The target was a response regulator transcription factor from a Flavobacteriales bacterium.

Target sequence: MDETIRVVVVDDHKMIAKAIQDMVEGFSRCHVLYAVHDGKELVRMFKEGKHIPDLVILDVSMPEMDGFDTMSWLHREHPQVRVLCLTMKDEESVFLRMVELGVHGFVPKIAGSDELERAIRSVMDKGIYFTPAMGEVLFRARQGGSEMVGDGLSDREKELLRYVGTEMTYAQIADVMCLSPKTIDGYRNALFEKLNVKSRIGLAMFAVRNGYFTP

Starting minibinder sequence: RRRRRRRRRTPEEREELREGLRFLLNLYGKGNPDAVRKFARKNEEFLMNDEDEEIVEEFLRQQ

Here is the predicted structure of the unmutated complex.
Amino acid sequence: MDETIRVVVVDDHKMIAKAIQDMVEGFSRCHVLYAVHDGKELVRMFKEGKHIPDLVILDVSMPEMDGFDTMSWLHREHPQVRVLCLTMKDEESVFLRMVELGVHGFVPKIAGSDELERAIRSVMDKGIYFTPAMGEVLFRARQGGSEMVGDGLSDREKELLRYVGTEMTYAQIADVMCLSPKTIDGYRNALFEKLNVKSRIGLAMFAVRNGYFTP
Amino acid sequence: RRRRRRRRRTPEEREELREGLRFLLNLYGKGNPDAVRKFARKNEEFLMNDEDEEIVEEFLRQQ
Repeated sequence: MDETIRVVVVDDHKMIAKAIQDMVEGFSRCHVLYAVHDGKELVRMFKEGKHIPDLVILDVSMPEMDGFDTMSWLHREHPQVRVLCLTMKDEESVFLRMVELGVHGFVPKIAGSDELERAIRSVMDKGIYFTPAMGEVLFRARQGGSEMVGDGLSDREKELLRYVGTEMTYAQIADVMCLSPKTIDGYRNALFEKLNVKSRIGLAMFAVRNGYFTP
Repeated sequence: RRRRRRRRRTPEEREELREGLRFLLNLYGKGNPDAVRKFARKNEEFLMNDEDEEIVEEFLRQQ
């Protein structure tokens, strides 16, 4: 039970939601708690409170920007819950907006089941997943906004940036840097604020773009 | 899902069905139209009339 990833699916397309639910239930050590079809249903299920998931698979193609509102609510109210977005092809503004809101990973809806499984595991193990194509979009977008901020980072903040793009957990990074977990949390939070990012994916993109980490 | 809801799909509802079929084909592999058919048979509540079955087969022919 504790090693099982508990998943909730949010997609306004009922057939797609069912297909994702069936596929994920077949993955080793994954269990779908329920599927809902908009953010209001998700909020209601969370407030009824029986089982909060480890991971939400969220369709950002939902009409009326409900996906953005849902992501914002999750980040604010349940920051321990990780979010993997499914996205329609080539909506760069949607990608950038969801990164701003703190999403942990992206998978295009045209991806197959093997990529979906890899994405779920990467988000749960590392807090990050994106395709190379999505990485290029996010990297270019951050390039224009990050030059001055790089000069305002402490030596420890810069050192943390060297590790956030790796496969290490924050606890492992703390060990390597000879710092307590609480101290790493402080540097991470400072980086989030200074760089105006909300997730490890944002930190990793900044690190790659600015030469702190080479994949 | 109520049985009285066997009316014809609107153009928007038909496109929604095709969007779902496109997702299924990508998820199971584009060379595997039989997986899409198997999903439909397993989940009859989504494909409950002859018009829907024709939409599925037309879509798969056009892949």

Every structure and binding outcome described here was predicted by computation, not measured.

The first mutant was p.Gly20Ala + p.Phe39Leu. In the starting binder, which served as the parent, Gly20 on helix 1 grazed the target's His13, Met15 and Ile16, while Phe39 on helix 2 rested against the target's Met15, Lys18 and Ala19. Predicted affinity was much lower. The mutant could not be placed reliably on the target, so its contacts were unknown. An added methyl group may have crowded a close approach, or leucine may have covered less surface than the aromatic ring.

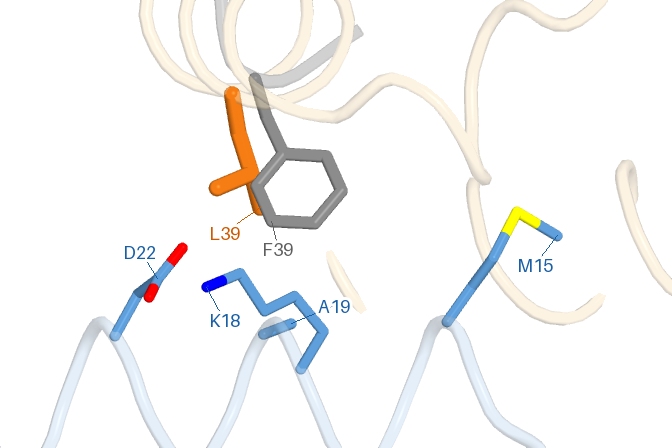
The binder change p.Phe39Leu, with the old side chain in gray, the new one in orange, and target residues Met15, Lys18, Ala19 and Asp22 in blue. Here and below, any dashes link polar atoms that lie close in one sampled model; the text goes by what most predictions agree on, which may be fewer bonds.

In p.Glu19Phe + p.Gly20Thr, two neighbors on helix 1 changed: Glu19, which lay against the target's His13, and the lightly contacting Gly20. This mutant was predicted to bind more weakly than the parent. No dependable binding arrangement emerged. Branched threonine might fit poorly where glycine let the helix approach the target, although the bulky ring at position 19 could also have been responsible.

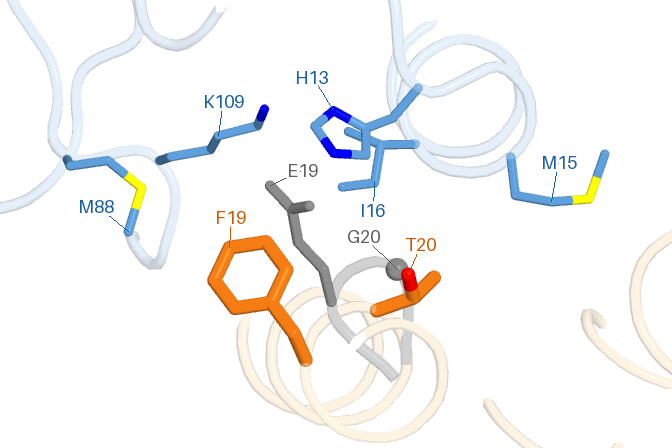
The changes p.Glu19Phe + p.Gly20Thr beside target residues His13, Met15, Ile16, Met88 and Lys109.

Next, p.Leu17Met + p.Leu21Asn replaced two helix 1 leucines near the target's Met15, which Leu17 packed against and Leu21 only brushed. The result was expected to be a much weaker binder, and its position on the target was uncertain. Methionine is still hydrophobic, whereas asparagine is costly to bury and less suited to helices, making the latter the likelier, though unproven, cause.

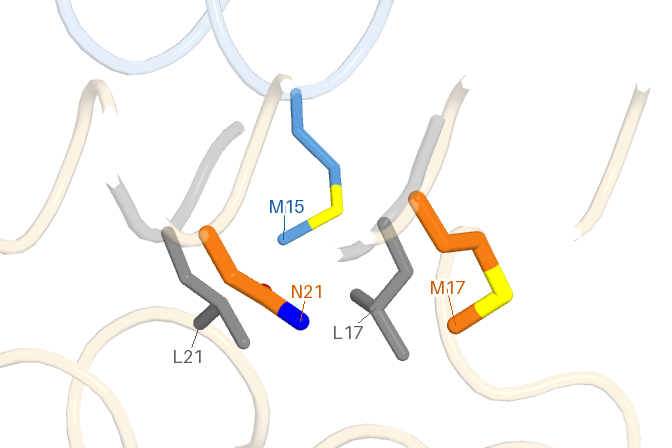
The changes p.Leu17Met + p.Leu21Asn near the target's Met15.

The mutant p.Leu17Phe + p.Asn26Met altered two well-separated sites on helix 1, where Leu17 touched the target's Met15 and Asn26 touched the target's loop residue Ile110. Its predicted affinity was far lower than the parent's. Both new side chains were larger than the old ones, but without a trustworthy model of the complex, the loss could not be assigned to either.

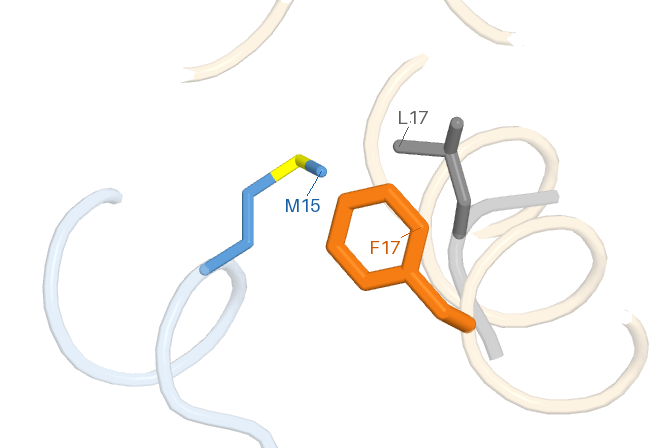
The change p.Leu17Phe, overlaid on the parent's pose, with the target's Met15.

With p.Glu16Thr + p.Leu17Arg, the leucine beside the target's Met15 changed together with binder Glu16, which leaned on the target's His13 and hydrogen-bonded to it through the backbone. The mutant was predicted to bind much more weakly, and its contacts could not be established. A charged arginine plausibly made a poor partner for methionine, and threonine may have disturbed the helix that presented the backbone bond.

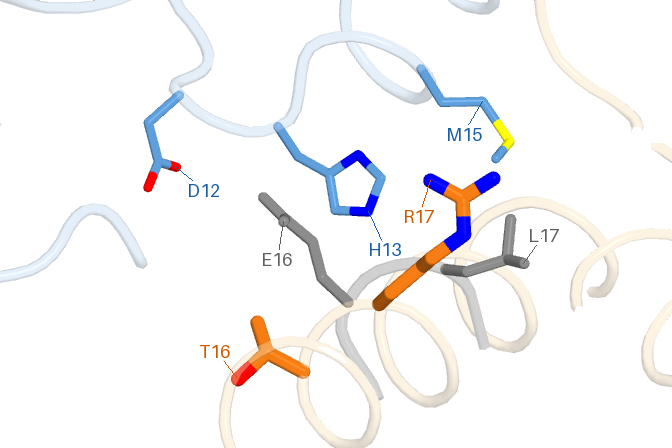
The changes p.Glu16Thr + p.Leu17Arg, overlaid on the parent's pose, with target residues Asp12, His13 and Met15.

The single change p.Arg6Gly fell in the binder's arginine-rich N-terminal loop, at a residue with no lasting target contact. Predicted affinity was lower. The mutant had no well-defined placement on the target, and the parent's contacts did not explain why.

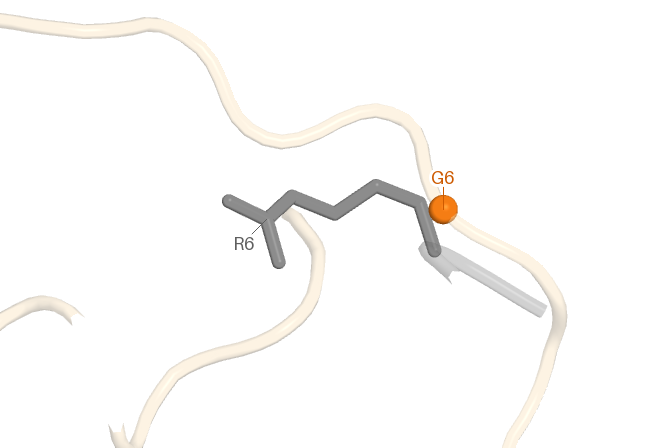
The change p.Arg6Gly, with no target residue near enough to be drawn.

In p.Glu19Arg + p.Phe46Leu, the glutamate beside the target's His13 was replaced along with Phe46, a binder loop residue that covered the target's Lys14, Met15 and Lys18. This design was expected to be a weaker binder than the parent. Its binding geometry was unresolved. Leucine may have covered the patch less fully, or the reversed charge at position 19 may have been unfavorable near a lysine-bearing surface.

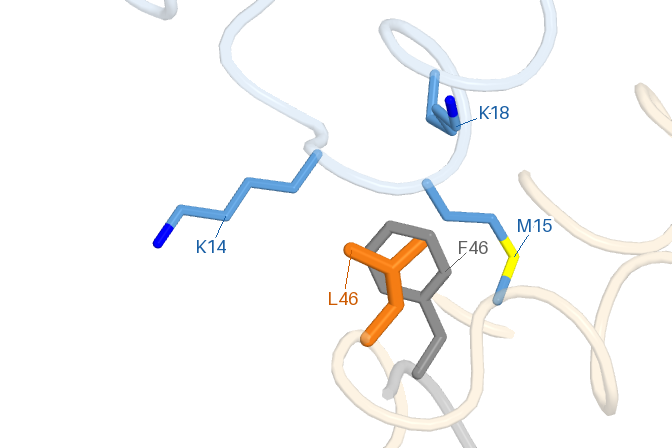
The change p.Phe46Leu with target residues Lys14, Met15 and Lys18.

The mutant p.Phe23Ala + p.Asn43Asp changed Phe23 on helix 1, which nestled among the target's Ile16, Ala19, Ile20 and Lys109, and the loop residue Asn43, which touched the target's Lys18. Predicted affinity was much lower, and no convincing complex was obtained. Cutting the ring back to a methyl group probably left a hydrophobic patch unfilled, though the aspartate's effect could not be separated out.

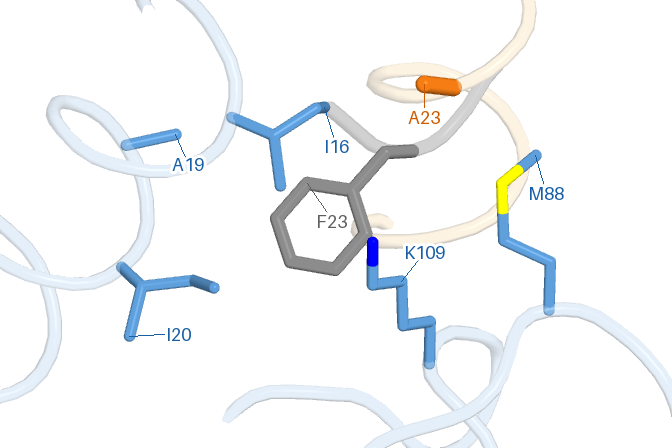
The change p.Phe23Ala among target residues Ile16, Ala19, Ile20, Met88 and Lys109.

Then came p.Phe39Trp alone, at the helix 2 position that contacted the target's Met15, Lys18 and Ala19. The mutant was predicted to bind much more tightly and became the parent. Trp39 kept those contacts and added a hydrogen bond to the target's Asp22. Elsewhere, binder Asn43 switched from packing against the target's Lys18 to hydrogen-bonding with it, and binder Leu24 lost its contact with the target's Met15. Tryptophan likely suited this site because its indole offers both a broad nonpolar face and an NH donor, which phenylalanine and leucine lack.

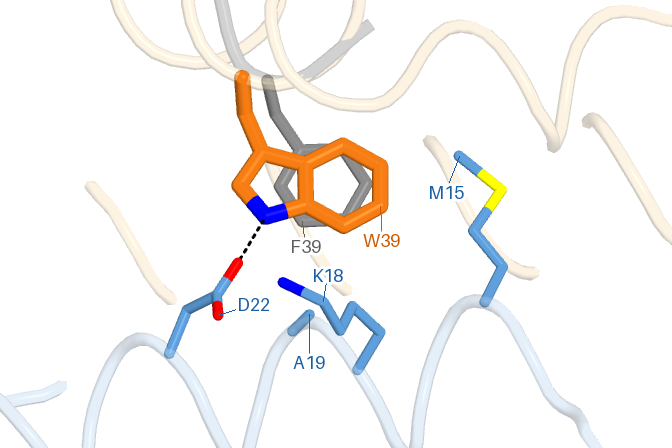
The change p.Phe39Trp with target residues Met15, Lys18, Ala19 and Asp22.

On this parent, p.Leu27Ser + p.Asn43Gln replaced the asparagine now bonded to the target's Lys18, along with Leu27 on helix 1. That leucine packed against the target's Ala19, Met23 and Ser113 and shared a backbone-to-backbone hydrogen bond with Ser113. The mutant was expected to be a far weaker binder. Ser27 only skimmed the target, and Gln43 made just glancing contact with the target's Lys18 and Asp22. Binder Phe23 and Leu24 gained contacts with target Met23 and Met15, respectively, and binder Lys30 formed a salt bridge with target Asp114, but these apparently could not replace the lost packing and hydrogen bonds.

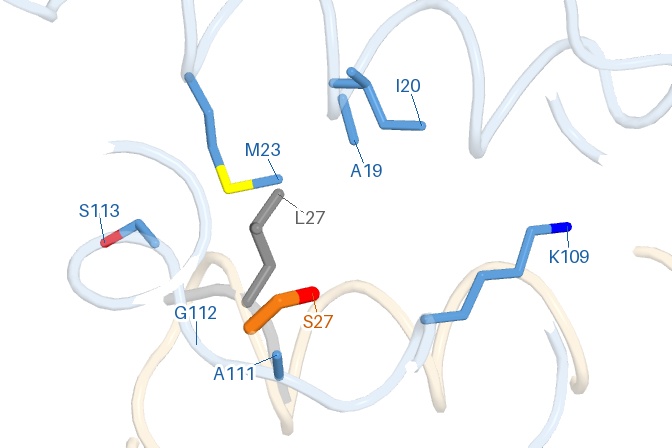
The change p.Leu27Ser with target residues including Ala19, Met23, Lys109, Gly112 and Ser113.

The pair p.Leu17Phe + p.Leu27Arg exchanged the leucine on the target's Met15 and the leucine spanning the target's Ala19, Met23 and Ser113. Predicted affinity was far lower than the parent's. Phe17 still contacted Met15. Arg27 lay along the target's Met23 and Ala111 and hydrogen-bonded to the target backbone at Lys109 and Ala111, but no longer engaged Ala19 or Ser113. This shift suggested that position 27 was the problem, with a long, charged side chain substituting poorly for a compact hydrophobic one.

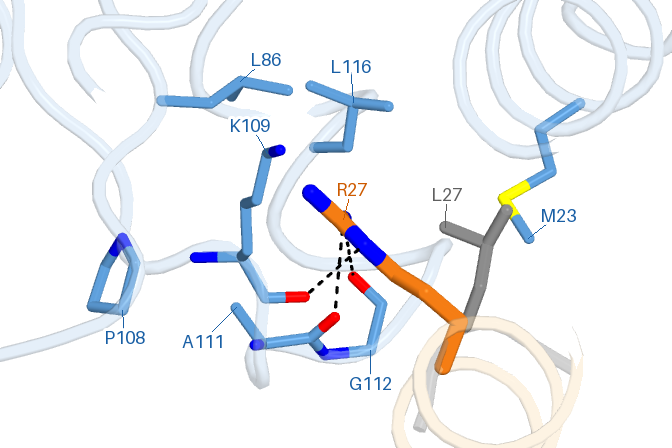
The change p.Leu27Arg with target residues including Met23, Lys109, Ala111 and Gly112.

In p.Glu19Val + p.Phe46Glu, the replaced residues were the glutamate against the target's His13 and the ring over the target's Lys14, Met15 and Lys18. The mutant was predicted to bind much more weakly. Val19 scarcely reached the target's His13 and Ile16, and Glu46 made no persistent contact despite the nearby lysines. Binder Asn43 traded its hydrogen bond to Lys18 for simple packing, while binder Leu47 and Leu24 picked up contacts with Lys18 and Met15, respectively. These target lysines may favor a ring against their hydrocarbon stems over an opposite charge, although valine could have shared in the loss.

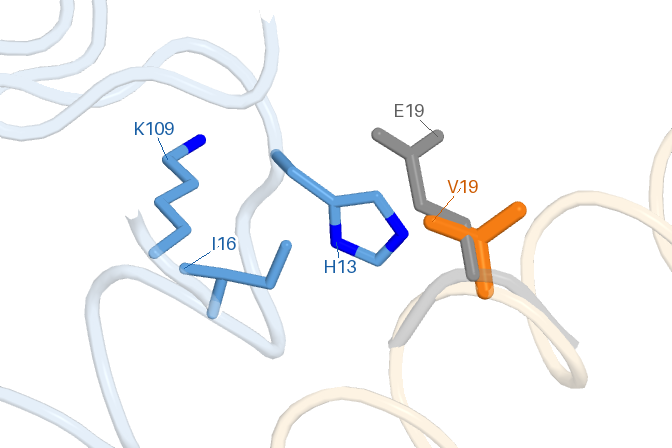
The change p.Glu19Val with target residues His13, Ile16 and Lys109.

The change p.Asn26Gln added one methylene group to the helix 1 residue that touched the target's Ile110. This mutant was expected to be a much weaker binder. Gln26 still touched Ile110, so the contacts did not account for the loss. Together with the earlier methionine mutant, the result hinted that longer side chains fit poorly here.

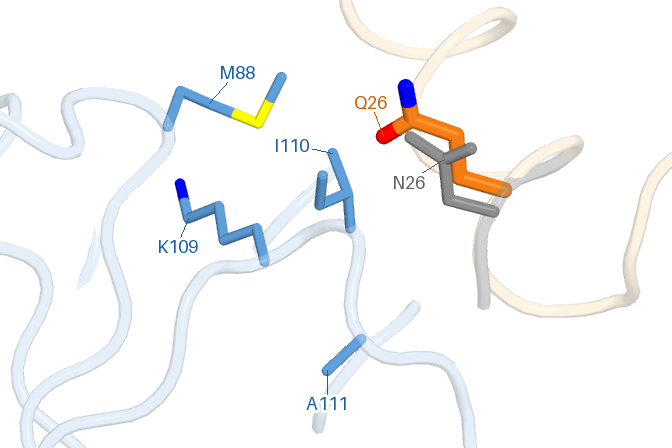
The change p.Asn26Gln with target residues Met88, Lys109, Ile110 and Ala111.

The mutant p.Arg9Lys + p.Leu17Phe combined a change at a loop arginine lacking stable target contact with one at the leucine against the target's Met15. Predicted affinity was higher, and both changes were carried forward. Lys9 likewise made no stable contact, while Phe17 packed against Met15. Aromatic rings pair well with methionine's sulfur, which could explain the gain, but neither change was tested alone. The two earlier mutants containing Phe17 may therefore have suffered from their accompanying changes at positions 26 and 27.

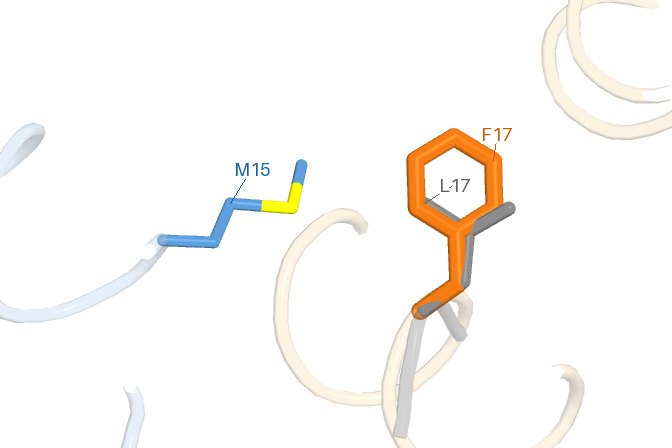
The change p.Leu17Phe beside the target's Met15.

Both changes in p.Pro33Lys + p.Ala40Leu lay on helix 2, at residues that made no consistent contact with the target. The mutant was predicted to bind more tightly and became the parent. Lys33 stayed out of the interface, Leu40 lightly touched the target's Met15, and binder Leu24 regained its contact with that methionine. The larger leucine may have firmed up local packing, or removing proline may have altered the helix favorably; their contributions could not be separated.

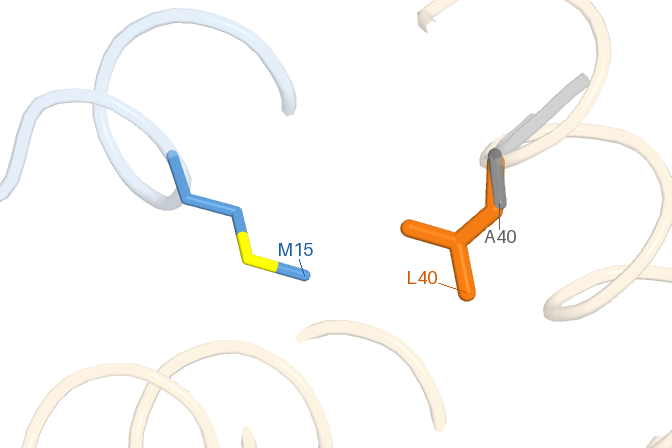
The change p.Ala40Leu near the target's Met15.

The change p.Arg22Gln removed a positive charge from a helix 1 residue with no sustained target contact. Predicted affinity was essentially unchanged, and the parent was retained. Gln22 also stayed out of the interface, which probably explained the tolerance, although binder Glu19 lost its packing against the target's His13.

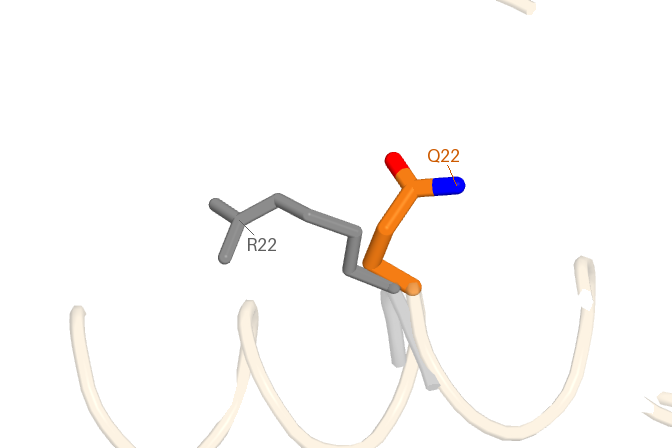
The change p.Arg22Gln, with no target residue close enough to be shown.

The best design overall was p.Arg9Lys + p.Leu17Phe + p.Pro33Lys + p.Phe39Trp + p.Ala40Leu. Its interface was modelled with confidence, and it was expected to be a much stronger binder than the starting design.

Final sequence: RRRRRRRRKTPEEREEFREGLRFLLNLYGKGNKDAVRKWLRKNEEFLMNDEDEEIVEEFLRQQ

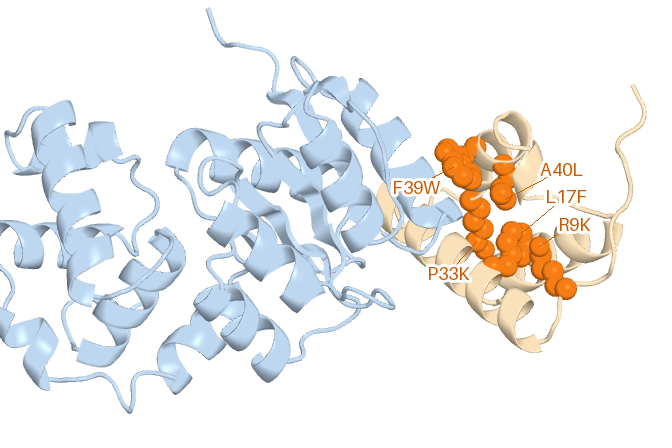
The whole final complex, with the target in pale blue, the binder in pale orange, and side chains that differ from the start as orange spheres.

Taken together, the predictions favored hydrophobic coverage of the target helix from Lys14 to Met23, supported by a few well-placed hydrogen bonds. The clearest preference was for tryptophan at binder position 39, covering target Met15, Lys18 and Ala19 while bonding to Asp22. In the best design, binder Phe17, Leu21, Leu24 and Phe46 also surrounded Met15, binder Phe23 filled the patch at target Ile16, Ala19 and Ile20, and binder Leu27 and Tyr28 met target Met23. The favored polar side chains included binder Asn26 against target Ile110 and binder Asn43 bonded to target Lys18. Backbone hydrogen bonds tied binder Glu16 and Gly20 to target His13, and binder Leu27 to target Ser113.

The predictions disfavored lengthening binder Asn26 and, for unclear reasons, replacing Arg6 with glycine. Less directly, since the evidence came from paired changes, they argued against removing the binder's rings at positions 23, 39 and 46, enlarging Gly20, replacing Glu19 or Asn43, and putting polar or charged side chains at positions 17, 21 and 27. New polar bonds accompanied higher predicted affinity when the main hydrophobic packing was kept, but did not rescue mutants that gave it up.